# Shaping a minibinder for nitrogen regulatory protein P-II

The starting design is a helical minibinder of 93 residues that rests mainly its first two helices against nitrogen regulatory protein P-II from Flavobacteriales.

Target sequence: MKLLLITAVEEFEKNVKEILVHAGVSAFSYTSVKGYKSQGKQISLESWFATQVTESDSLLFTVFVPDENVEKVYHYIEKFNQKREFFSRIHLASLDIEKSI

Starting design: SKNELRRRMQKLIYKVAAKVYNYFEENDDPKGEKEAFKILNQMQKYFDTNLKKLKKLVKELIKLMKKQKPGKYSKQVLKLANELLADVKKALQ

The predicted pose of the binder on its target:
Amino acid sequence: MKLLLITAVEEFEKNVKEILVHAGVSAFSYTSVKGYKSQGKQISLESWFATQVTESDSLLFTVFVPDENVEKVYHYIEKFNQKREFFSRIHLASLDIEKSI
Amino acid sequence: SKNELRRRMQKLIYKVAAKVYNYFEENDDPKGEKEAFKILNQMQKYFDTNLKKLKKLVKELIKLMKKQKPGKYSKQVLKLANELLADVKKALQ
Repeated sequence: MKLLLITAVEEFEKNVKEILVHAGVSAFSYTSVKGYKSQGKQISLESWFATQVTESDSLLFTVFVPDENVEKVYHYIEKFNQKREFFSRIHLASLDIEKSI
Repeated sequence: SKNELRRRMQKLIYKVAAKVYNYFEENDDPKGEKEAFKILNQMQKYFDTNLKKLKKLVKELIKLMKKQKPGKYSKQVLKLANELLADVKKALQ
């Protein structure tokens, strides 16, 4: 049993849900979060906007999965991200669980 | 303000990308999908730095999606892409 943490911009909500279902994950929970990324001094003087930081409306998925489903989740998320070279990526981390009920 | 317009445009680009993905999940067309995501990736690449190029790319996406089968997702893409085009034109003023 693994714990998966998945973050994505809220506009990808349906895509993450479909990825999880296709990977054989039938139950999960998620909540709204704010994503934050500092752009630093890399914003060009030619940029049309005034801010140097980016905040996004995002989702955090928490997923308890059997070990056999983990690689399918990785596969589908990697496939989704490959098509979107410059877009916000769906981020995934898997964690070992010491104890759960 | 410029920051509010930027935020709305970024959300529209994400929504368009999600609906294009949904369209091609239901309509198996690998060549059309490759072309659509090539345009979308360039839209996101130039979003912060070249609004004139972004405007052209949004028009190209609209043209491509008008050639697709009419349906729920293609209509949603066109609606959202036209909203995005209006915002790009406003940002260029």

On the binder's first helix, Lys11 forms salt bridges with target Glu10, Glu11 and Asp57, while Tyr14 nestles against target Phe12 and Phe87. The second helix follows the target from Lys83 to Phe87, and binder Met9, Leu51 and Ala91 gather around the target's loop residue Trp48.

All structures and binding effects described here come from computational prediction, not from laboratory measurement. Each candidate mutates the parent, meaning the best design so far. Residues belong to the binder unless assigned to the target.

## Methionine in place of Arg6, serine in place of Tyr21

Problem: Arg6 lies against target Trp48 and Phe49, and Tyr21 against target Phe80 and Arg84. What follows when both change?

Solution: Computed binding holds level, and the parent stays. The binder shifts, Met6 finds no lasting partner, and other contacts with the target's Trp48 loop lapse. New hydrogen bonds, including one from Ser21 to target Arg84, may compensate.

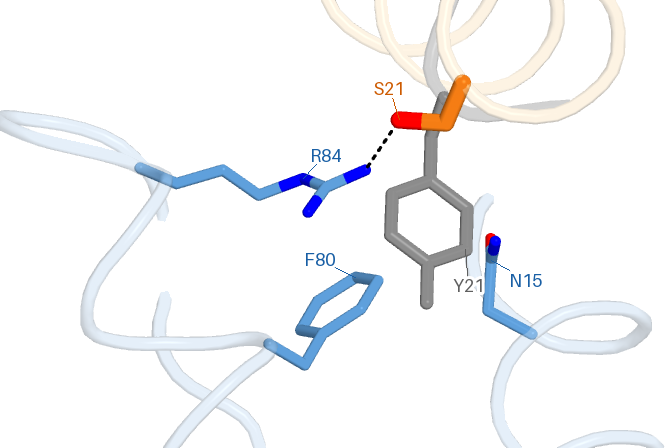
Serine (orange) in place of Tyr21 (gray), with target Asn15, Phe80 and Arg84 (blue). The close-ups each come from a single predicted structure, whose polar contacts are dashed; the discussion ignores those that don't recur across predictions.

## Histidine in place of Arg6, aspartate in place of Ala17

Problem: Arg6 leans on target Trp48 and Phe49, while Ala17 touches target Phe87. How do a ring and an acid fare on this first helix?

Solution: The candidate scores above the parent and replaces it. His6 keeps the aromatic contacts, and Asp17 meets target Phe12 and Phe87 while forming a salt bridge with target Arg84. That charge pair is the likelier source of the gain, although the mutations arrive together.

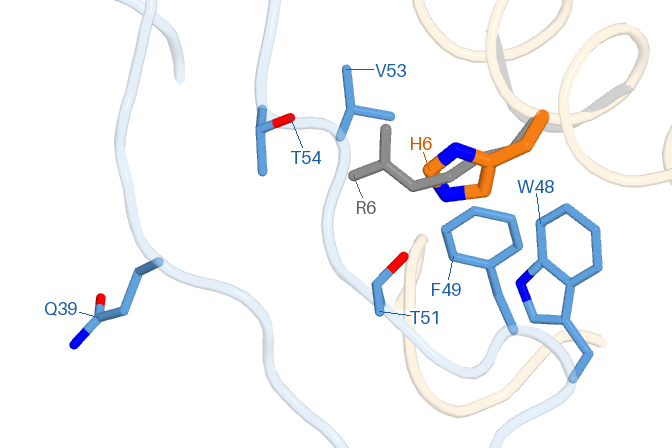
Histidine in place of Arg6, near target Trp48 and Phe49.

## Alanine in place of Arg7, glycine in place of Leu40

Problem: Arg7 pairs with target Asp57 but sits near the positive target Lys34. Leu40, on the second helix, covers target Phe87. What does trimming both do?

Solution: Computed binding goes down, so neither mutation is kept. Ala7 loses the salt bridge, and Gly40 only grazes target Phe86 and Phe87. Either loss could matter, as could glycine's tendency to loosen helices.

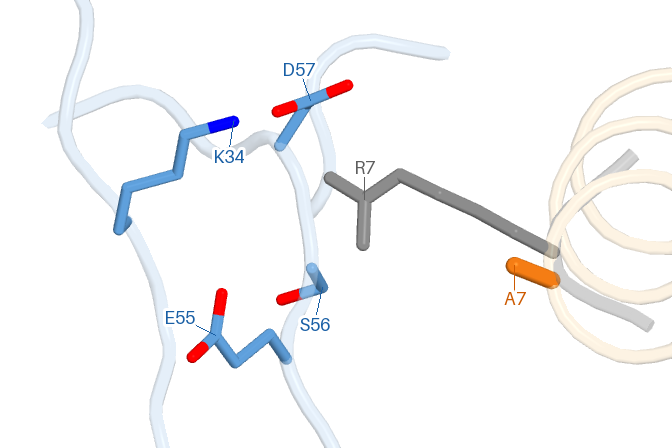
Alanine in place of Arg7, near target Lys34 and Asp57.

## Serine in place of Asn22, asparagine in place of Tyr73

Problem: Asn22 hydrogen-bonds to target Asn15, and Tyr73, on the fourth helix, to target Lys14. How do smaller polar residues compare?

Solution: The predicted effect is positive, and this becomes the parent. Ser22 preserves its bond while Asn73 lets go of the target. Elsewhere, Asn3 bonds to the backbone of target Thr51, Glu25 pairs with target Lys79, and repulsion near target Lys14 passes from binder Lys72 to Lys19. The benefit may therefore be indirect.

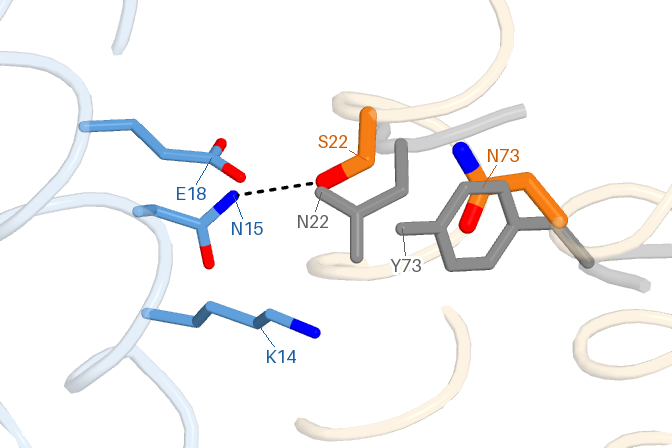
Serine in place of Asn22 and asparagine in place of Tyr73, with target Lys14 and Asn15.

## Arginine in place of His6, leucine in place of Ile62

Problem: His6 rests on target Trp48 and Phe49, whereas Ile62, on the third helix, has no regular target partner. Do these swaps matter?

Solution: The prediction hardly moves, and the parent remains. Arg6 reaches the same rings, which suggests that either residue serves and that Asp17 supplies the earlier gain.

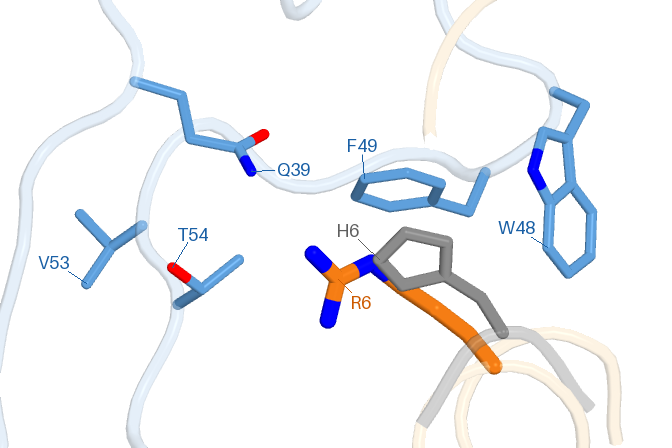
Arginine in place of His6, beside target Trp48 and Phe49.

## Histidine in place of Ala18, glutamate in place of Phe37

Problem: Ala18 fits against target Phe12, its backbone bonding to target Asn15. Phe37 lies along target Lys83. What comes of adding bulk at one site and charge at the other?

Solution: The candidate scores far below the parent and is dropped. His18 leaves target Phe12 for target Asn15, Phe80 and Arg84, while binder Tyr21 and Ser22 lose contacts there. Glu37 holds nothing steadily. Crowding by histidine is plausible, but losing the phenyl ring may contribute.

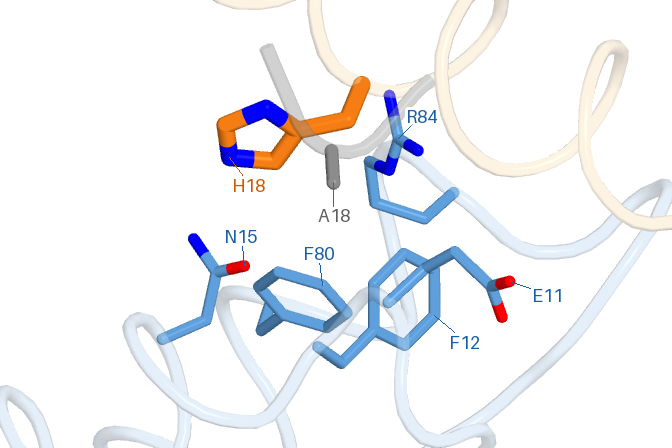
Histidine in place of Ala18, among target Phe12, Asn15, Phe80 and Arg84.

## Alanine in place of Lys19, glutamate in place of Asp48

Problem: Lys19 sits near the like-charged target Lys14. Asp48, in a binder loop, touches target Phe49 and bonds backbone to backbone with target Trp48. What if the lysine goes and the acid lengthens?

Solution: The predicted effect is negative, and the parent stands. Ala19 is out of contact, and Glu48 retains target Phe49 but lacks the backbone bond. Aspartate may support a loop shape that glutamate does not.

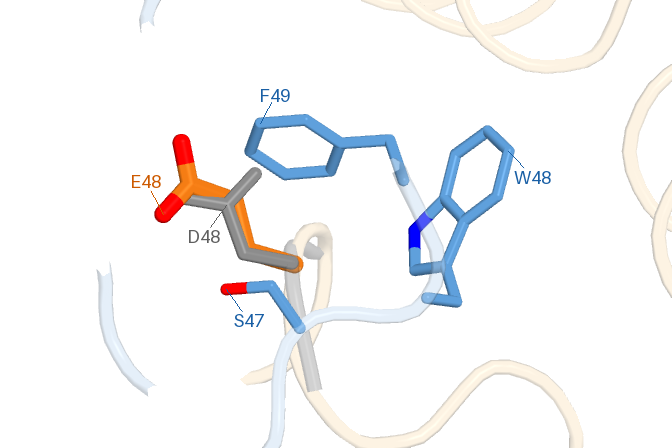
Glutamate in place of Asp48, beside target Ser47, Trp48 and Phe49.

## Glutamate in place of Lys19, tyrosine in place of Asp48

Problem: With Lys19 facing target Lys14 and Asp48 holding target Trp48 and Phe49, how do a reversed charge and an aromatic ring perform?

Solution: They score below the parent and are discarded. Glu19 merely brushes target Lys14, Tyr48 moves to target Gln52, and Asn3 loses its bonds to the target backbone. Disturbed loop contacts probably outweigh any relief from repulsion.

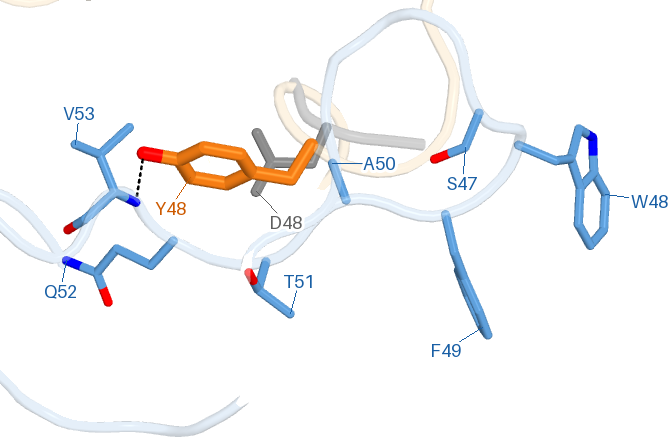
Tyrosine in place of Asp48, with target Trp48, Phe49 and Gln52.

## Arginine in place of Lys2, lysine in place of Asn3

Problem: At the binder's tip, Lys2 skims target Trp48 and Phe49, and Asn3 hydrogen-bonds to target Ala50 and Thr51. How sensitive is this end?

Solution: Computed binding is about the same, so the parent is retained. Lys3 disengages, while Arg2 settles on target Trp48 and bonds to its backbone, perhaps an even trade.

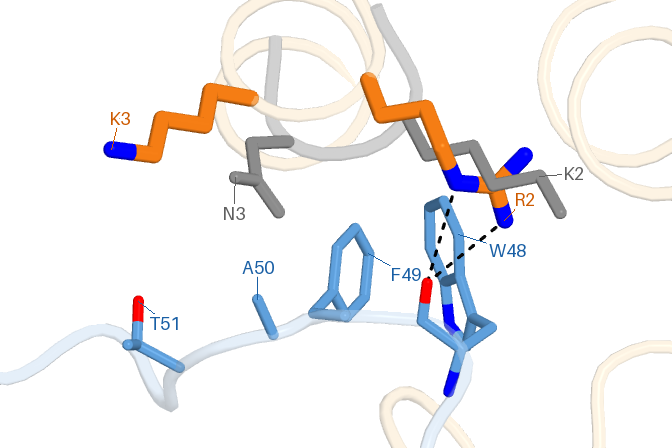
Arginine in place of Lys2 and lysine in place of Asn3, along target Trp48 to Thr51.

## Alanine in place of Leu5, lysine in place of Arg7

Problem: Leu5 just reaches target Trp48, and Arg7 bridges to target Asp57. What happens with a smaller residue and a different base?

Solution: The predicted effect is neutral, and neither is adopted. Ala5 loses a marginal contact, while Lys7 maintains the salt bridge. Positive charge seems to be what position 7 contributes.

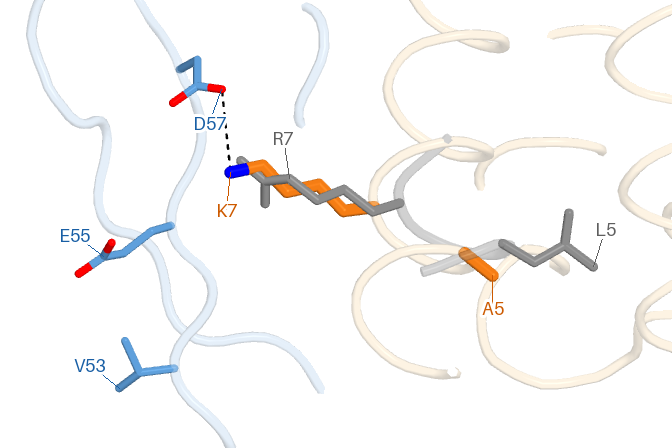
Alanine in place of Leu5 and lysine in place of Arg7, with target Val53, Glu55 and Asp57.

## Arginine in place of Lys2, glutamine in place of Asn3

Problem: Lys2 lightly touches target Trp48 and Phe49, and Asn3 bonds to target Ala50 and Thr51. What does arginine do alongside a longer amide?

Solution: The candidate scores level with the parent, which stays. Arg2 again bonds to the backbone of target Trp48, while Gln3 only skims target Phe49 and Thr51. The Asn3 bonds appear replaceable, at least with arginine next door.

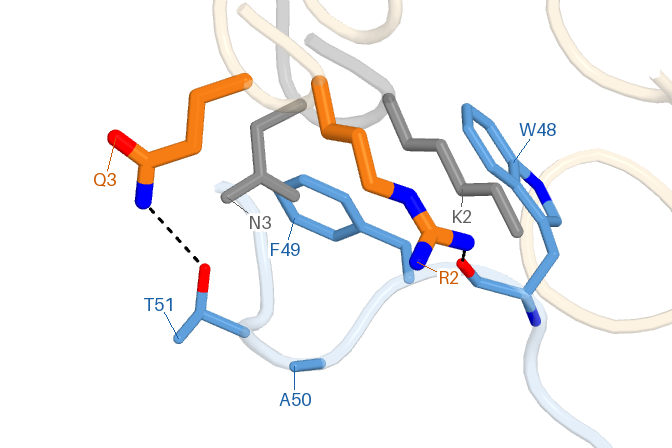
Arginine in place of Lys2 and glutamine in place of Asn3, along target Trp48 to Thr51.

## Glycine in place of Arg7, leucine in place of Asn41

Problem: Arg7 pairs with target Asp57, and Asn41, on the second helix, hydrogen-bonds to the backbone of target Lys83 and Glu85. How does removing these polar groups play out?

Solution: Computed binding goes down, and the candidate is set aside. Gly7 has no partner, and Leu41 makes only glancing contact with target Glu85 and Phe86. Neither can reproduce the old polar links, so both may share the cost.

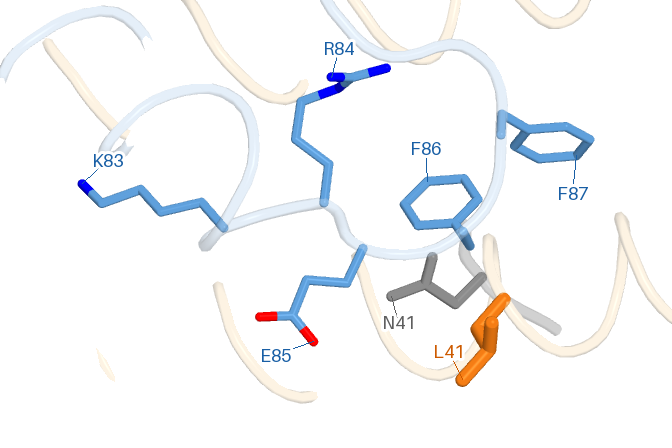
Leucine in place of Asn41, along target Lys83 to Phe87.

## Phenylalanine in place of Gln44, serine in place of Asp48

Problem: Gln44 lies across target Phe86 and Phe87, and Asp48 meets target Trp48 and Phe49. What do a ring and a small hydroxyl bring?

Solution: The predicted effect is negative, leaving the parent in place. Phe44 shifts to target Phe87 and Ser88, and binder Ile13 loses target Phe87. The Ser48 backbone bonds to target Ser47 instead of Trp48. A rigid ring, an altered loop or both may be responsible.

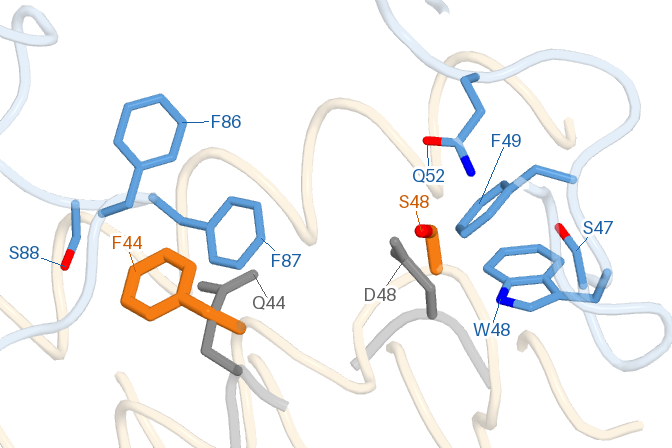
Phenylalanine in place of Gln44 and serine in place of Asp48, with target Ser47, Trp48, Phe86 and Phe87.

## Tyrosine in place of Leu40, isoleucine in place of Asp48

Problem: Leu40 presses on target Phe87, and Asp48 shares a backbone bond with target Trp48. How are bulkier residues received?

Solution: This pair scores below the parent and is not kept. Tyr40 exchanges nonpolar contact for a hydrogen bond to target Ser88, and the Ile48 backbone bonds to target Ser47. Each Asp48 replacement loses the backbone link to target Trp48, suggesting a common cause, though none is tested alone.

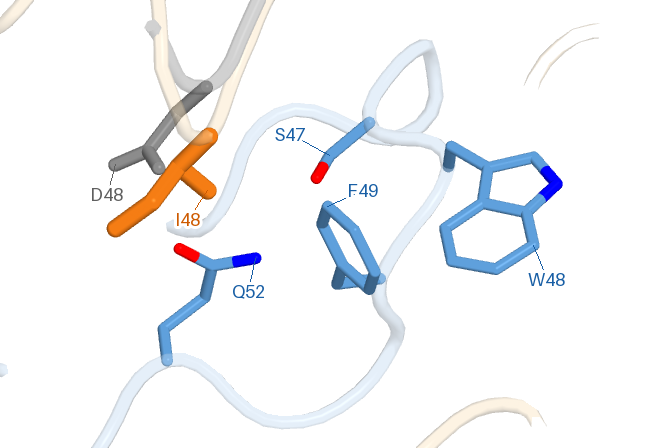
Isoleucine in place of Asp48, near target Ser47, Trp48 and Phe49.

## Arginine in place of Tyr21, glutamine in place of Lys45

Problem: Tyr21 now contacts target Phe80 and Lys83, and Lys45 contacts target Phe86. What if positive charge moves from the second helix to the first?

Solution: Computed binding goes down, and the parent carries on. Gln45 keeps its contact. Arg21 bonds to the backbone of target Phe80 but approaches target Arg84, and nearby Ala18 and Ser22 lose contacts. Repulsion between the arginines is a reasonable explanation.

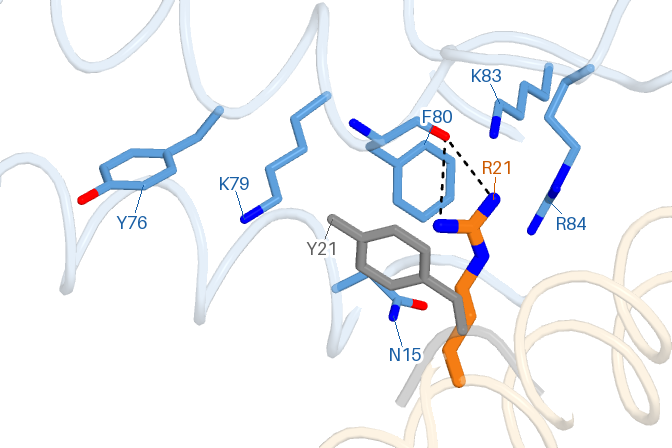
Arginine in place of Tyr21, near target Phe80, Lys83 and Arg84.

## Aspartate in place of Glu33, methionine in place of Gln44

Problem: On the second helix, Glu33 forms a salt bridge with target Lys83, and Gln44 spans target Phe86 and Phe87. How do a shorter acid and a nonpolar chain compare?

Solution: Computed binding goes up, and both mutations are carried forward. Asp33 keeps the bridge, Met44 meets both rings, and Tyr14 gains a bond to the backbone of target Ser88. Flexible, hydrophobic methionine plausibly suits this aromatic patch, although its share cannot be separated from aspartate's.

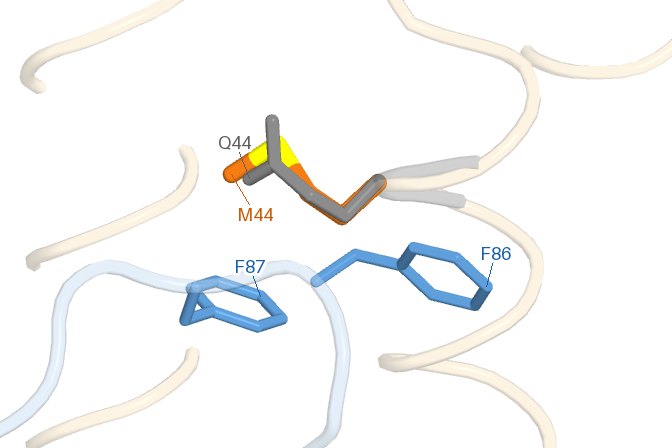
Methionine in place of Gln44, beside target Phe86 and Phe87.

## Aspartate in place of both Tyr21 and Ser22

Problem: Tyr21 leans on target Phe80 and Lys83, and Ser22 bonds to target Asn15. What do neighboring acids do here?

Solution: The candidate scores below the parent and is passed over. Asp21 forms salt bridges with target Lys83 and Arg84, and Asp22 with target Lys14. These may not repay the lost aromatic contact or Asp22's closeness to the negative target Glu18.

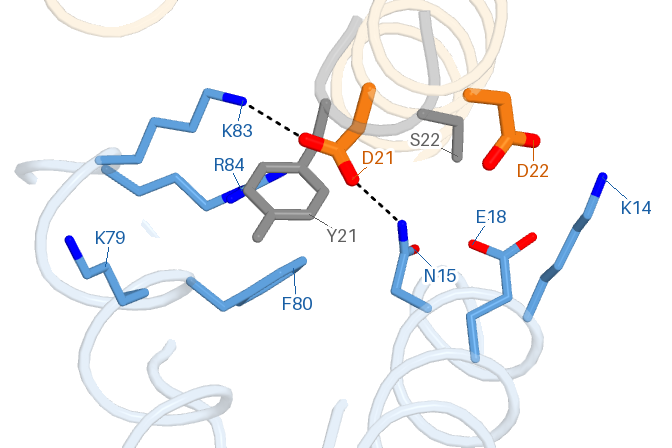
Aspartate in place of Tyr21 and Ser22, with target Lys14, Glu18, Lys83 and Arg84.

## Glycine in place of Asp17, arginine in place of Ala18

Problem: Asp17 pairs with target Arg84, and Ala18 tucks against target Phe12. What follows from removing the acid and adding a long base?

Solution: The predicted effect is strongly negative, and the parent is kept. The binder cannot be placed reliably, so no contacts explain the result. A lost salt bridge and crowding are only possibilities.

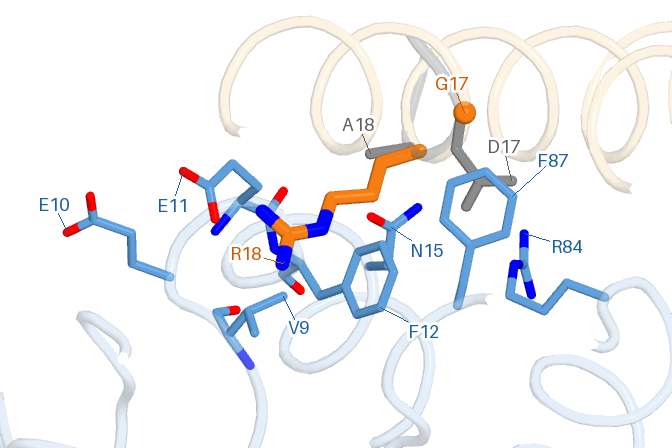
Glycine in place of Asp17 and arginine in place of Ala18, overlaid on the parent's pose near target Phe12, Arg84 and Phe87.

## Arginine in place of Ala18, methionine in place of Leu40

Problem: Ala18 touches target Phe12, and Leu40 touches target Phe87. How do longer chains fare with Asp17 still present?

Solution: Computed binding goes down sharply, and neither mutation is retained. Met40 preserves its contact, but Arg18 abandons target Phe12 for target Lys14 and a salt bridge with target Glu18. Binder Lys11 also loses its bridge to target Glu11. Every candidate enlarging Ala18 falls far, which points to limited room there.

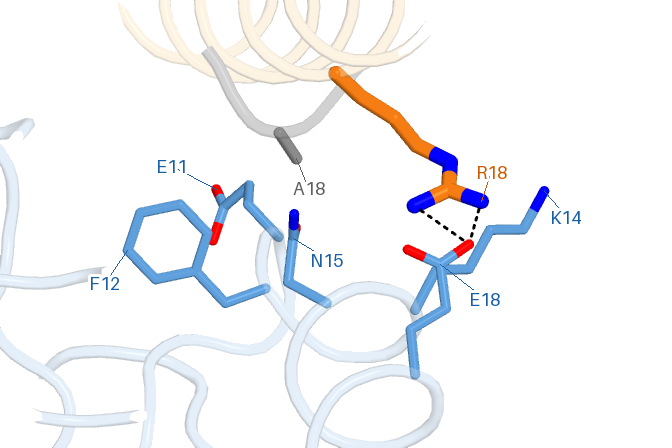
Arginine in place of Ala18, near target Phe12, Lys14 and Glu18.

## The resulting design and what the target favors

The best design scores far above the start and has a confidently predicted interface. It carries histidine in place of Arg6, aspartate in place of Ala17, serine in place of Asn22, aspartate in place of Glu33, methionine in place of Gln44 and asparagine in place of Tyr73.

Final design: SKNELHRRMQKLIYKVDAKVYSYFEENDDPKGDKEAFKILNQMMKYFDTNLKKLKKLVKELIKLMKKQKPGKNSKQVLKLANELLADVKKALQ

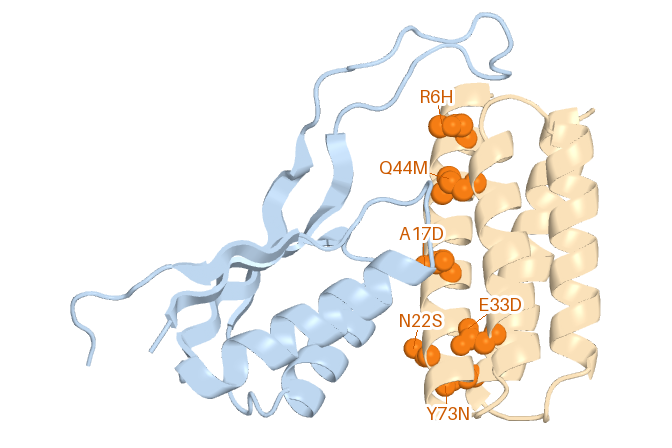
The final complex, with the target pale blue, the binder pale orange and side chains that differ from the start as orange spheres.

The predictions favor nonpolar cover for the target's aromatic loops. Binder Ile13, Tyr14, Leu40 and Met44 surround target Phe87, while binder Met9, Leu51 and Ala91 meet target Trp48. They also favor matched charges: acids at binder positions 17 and 33 for target Arg84 and Lys83, arginine or lysine at 7 for target Asp57, and binder Lys11 for target Glu10, Glu11 and Asp57. Some of these positions are never mutated and the rest change in pairs, so individual roles remain inferences.

Close fit appears to call for a small alanine at binder position 18, asparagine at 41 to bond with the target backbone, and aspartate at 48 to hold the loops together. Positions 2, 3 and 6 are more forgiving. The predictions disfavor candidates that put bulk at 18 or either charge at 21, remove the positive charge at 7, or give up the nonpolar contact at 40, even when new salt bridges or hydrogen bonds appear in exchange.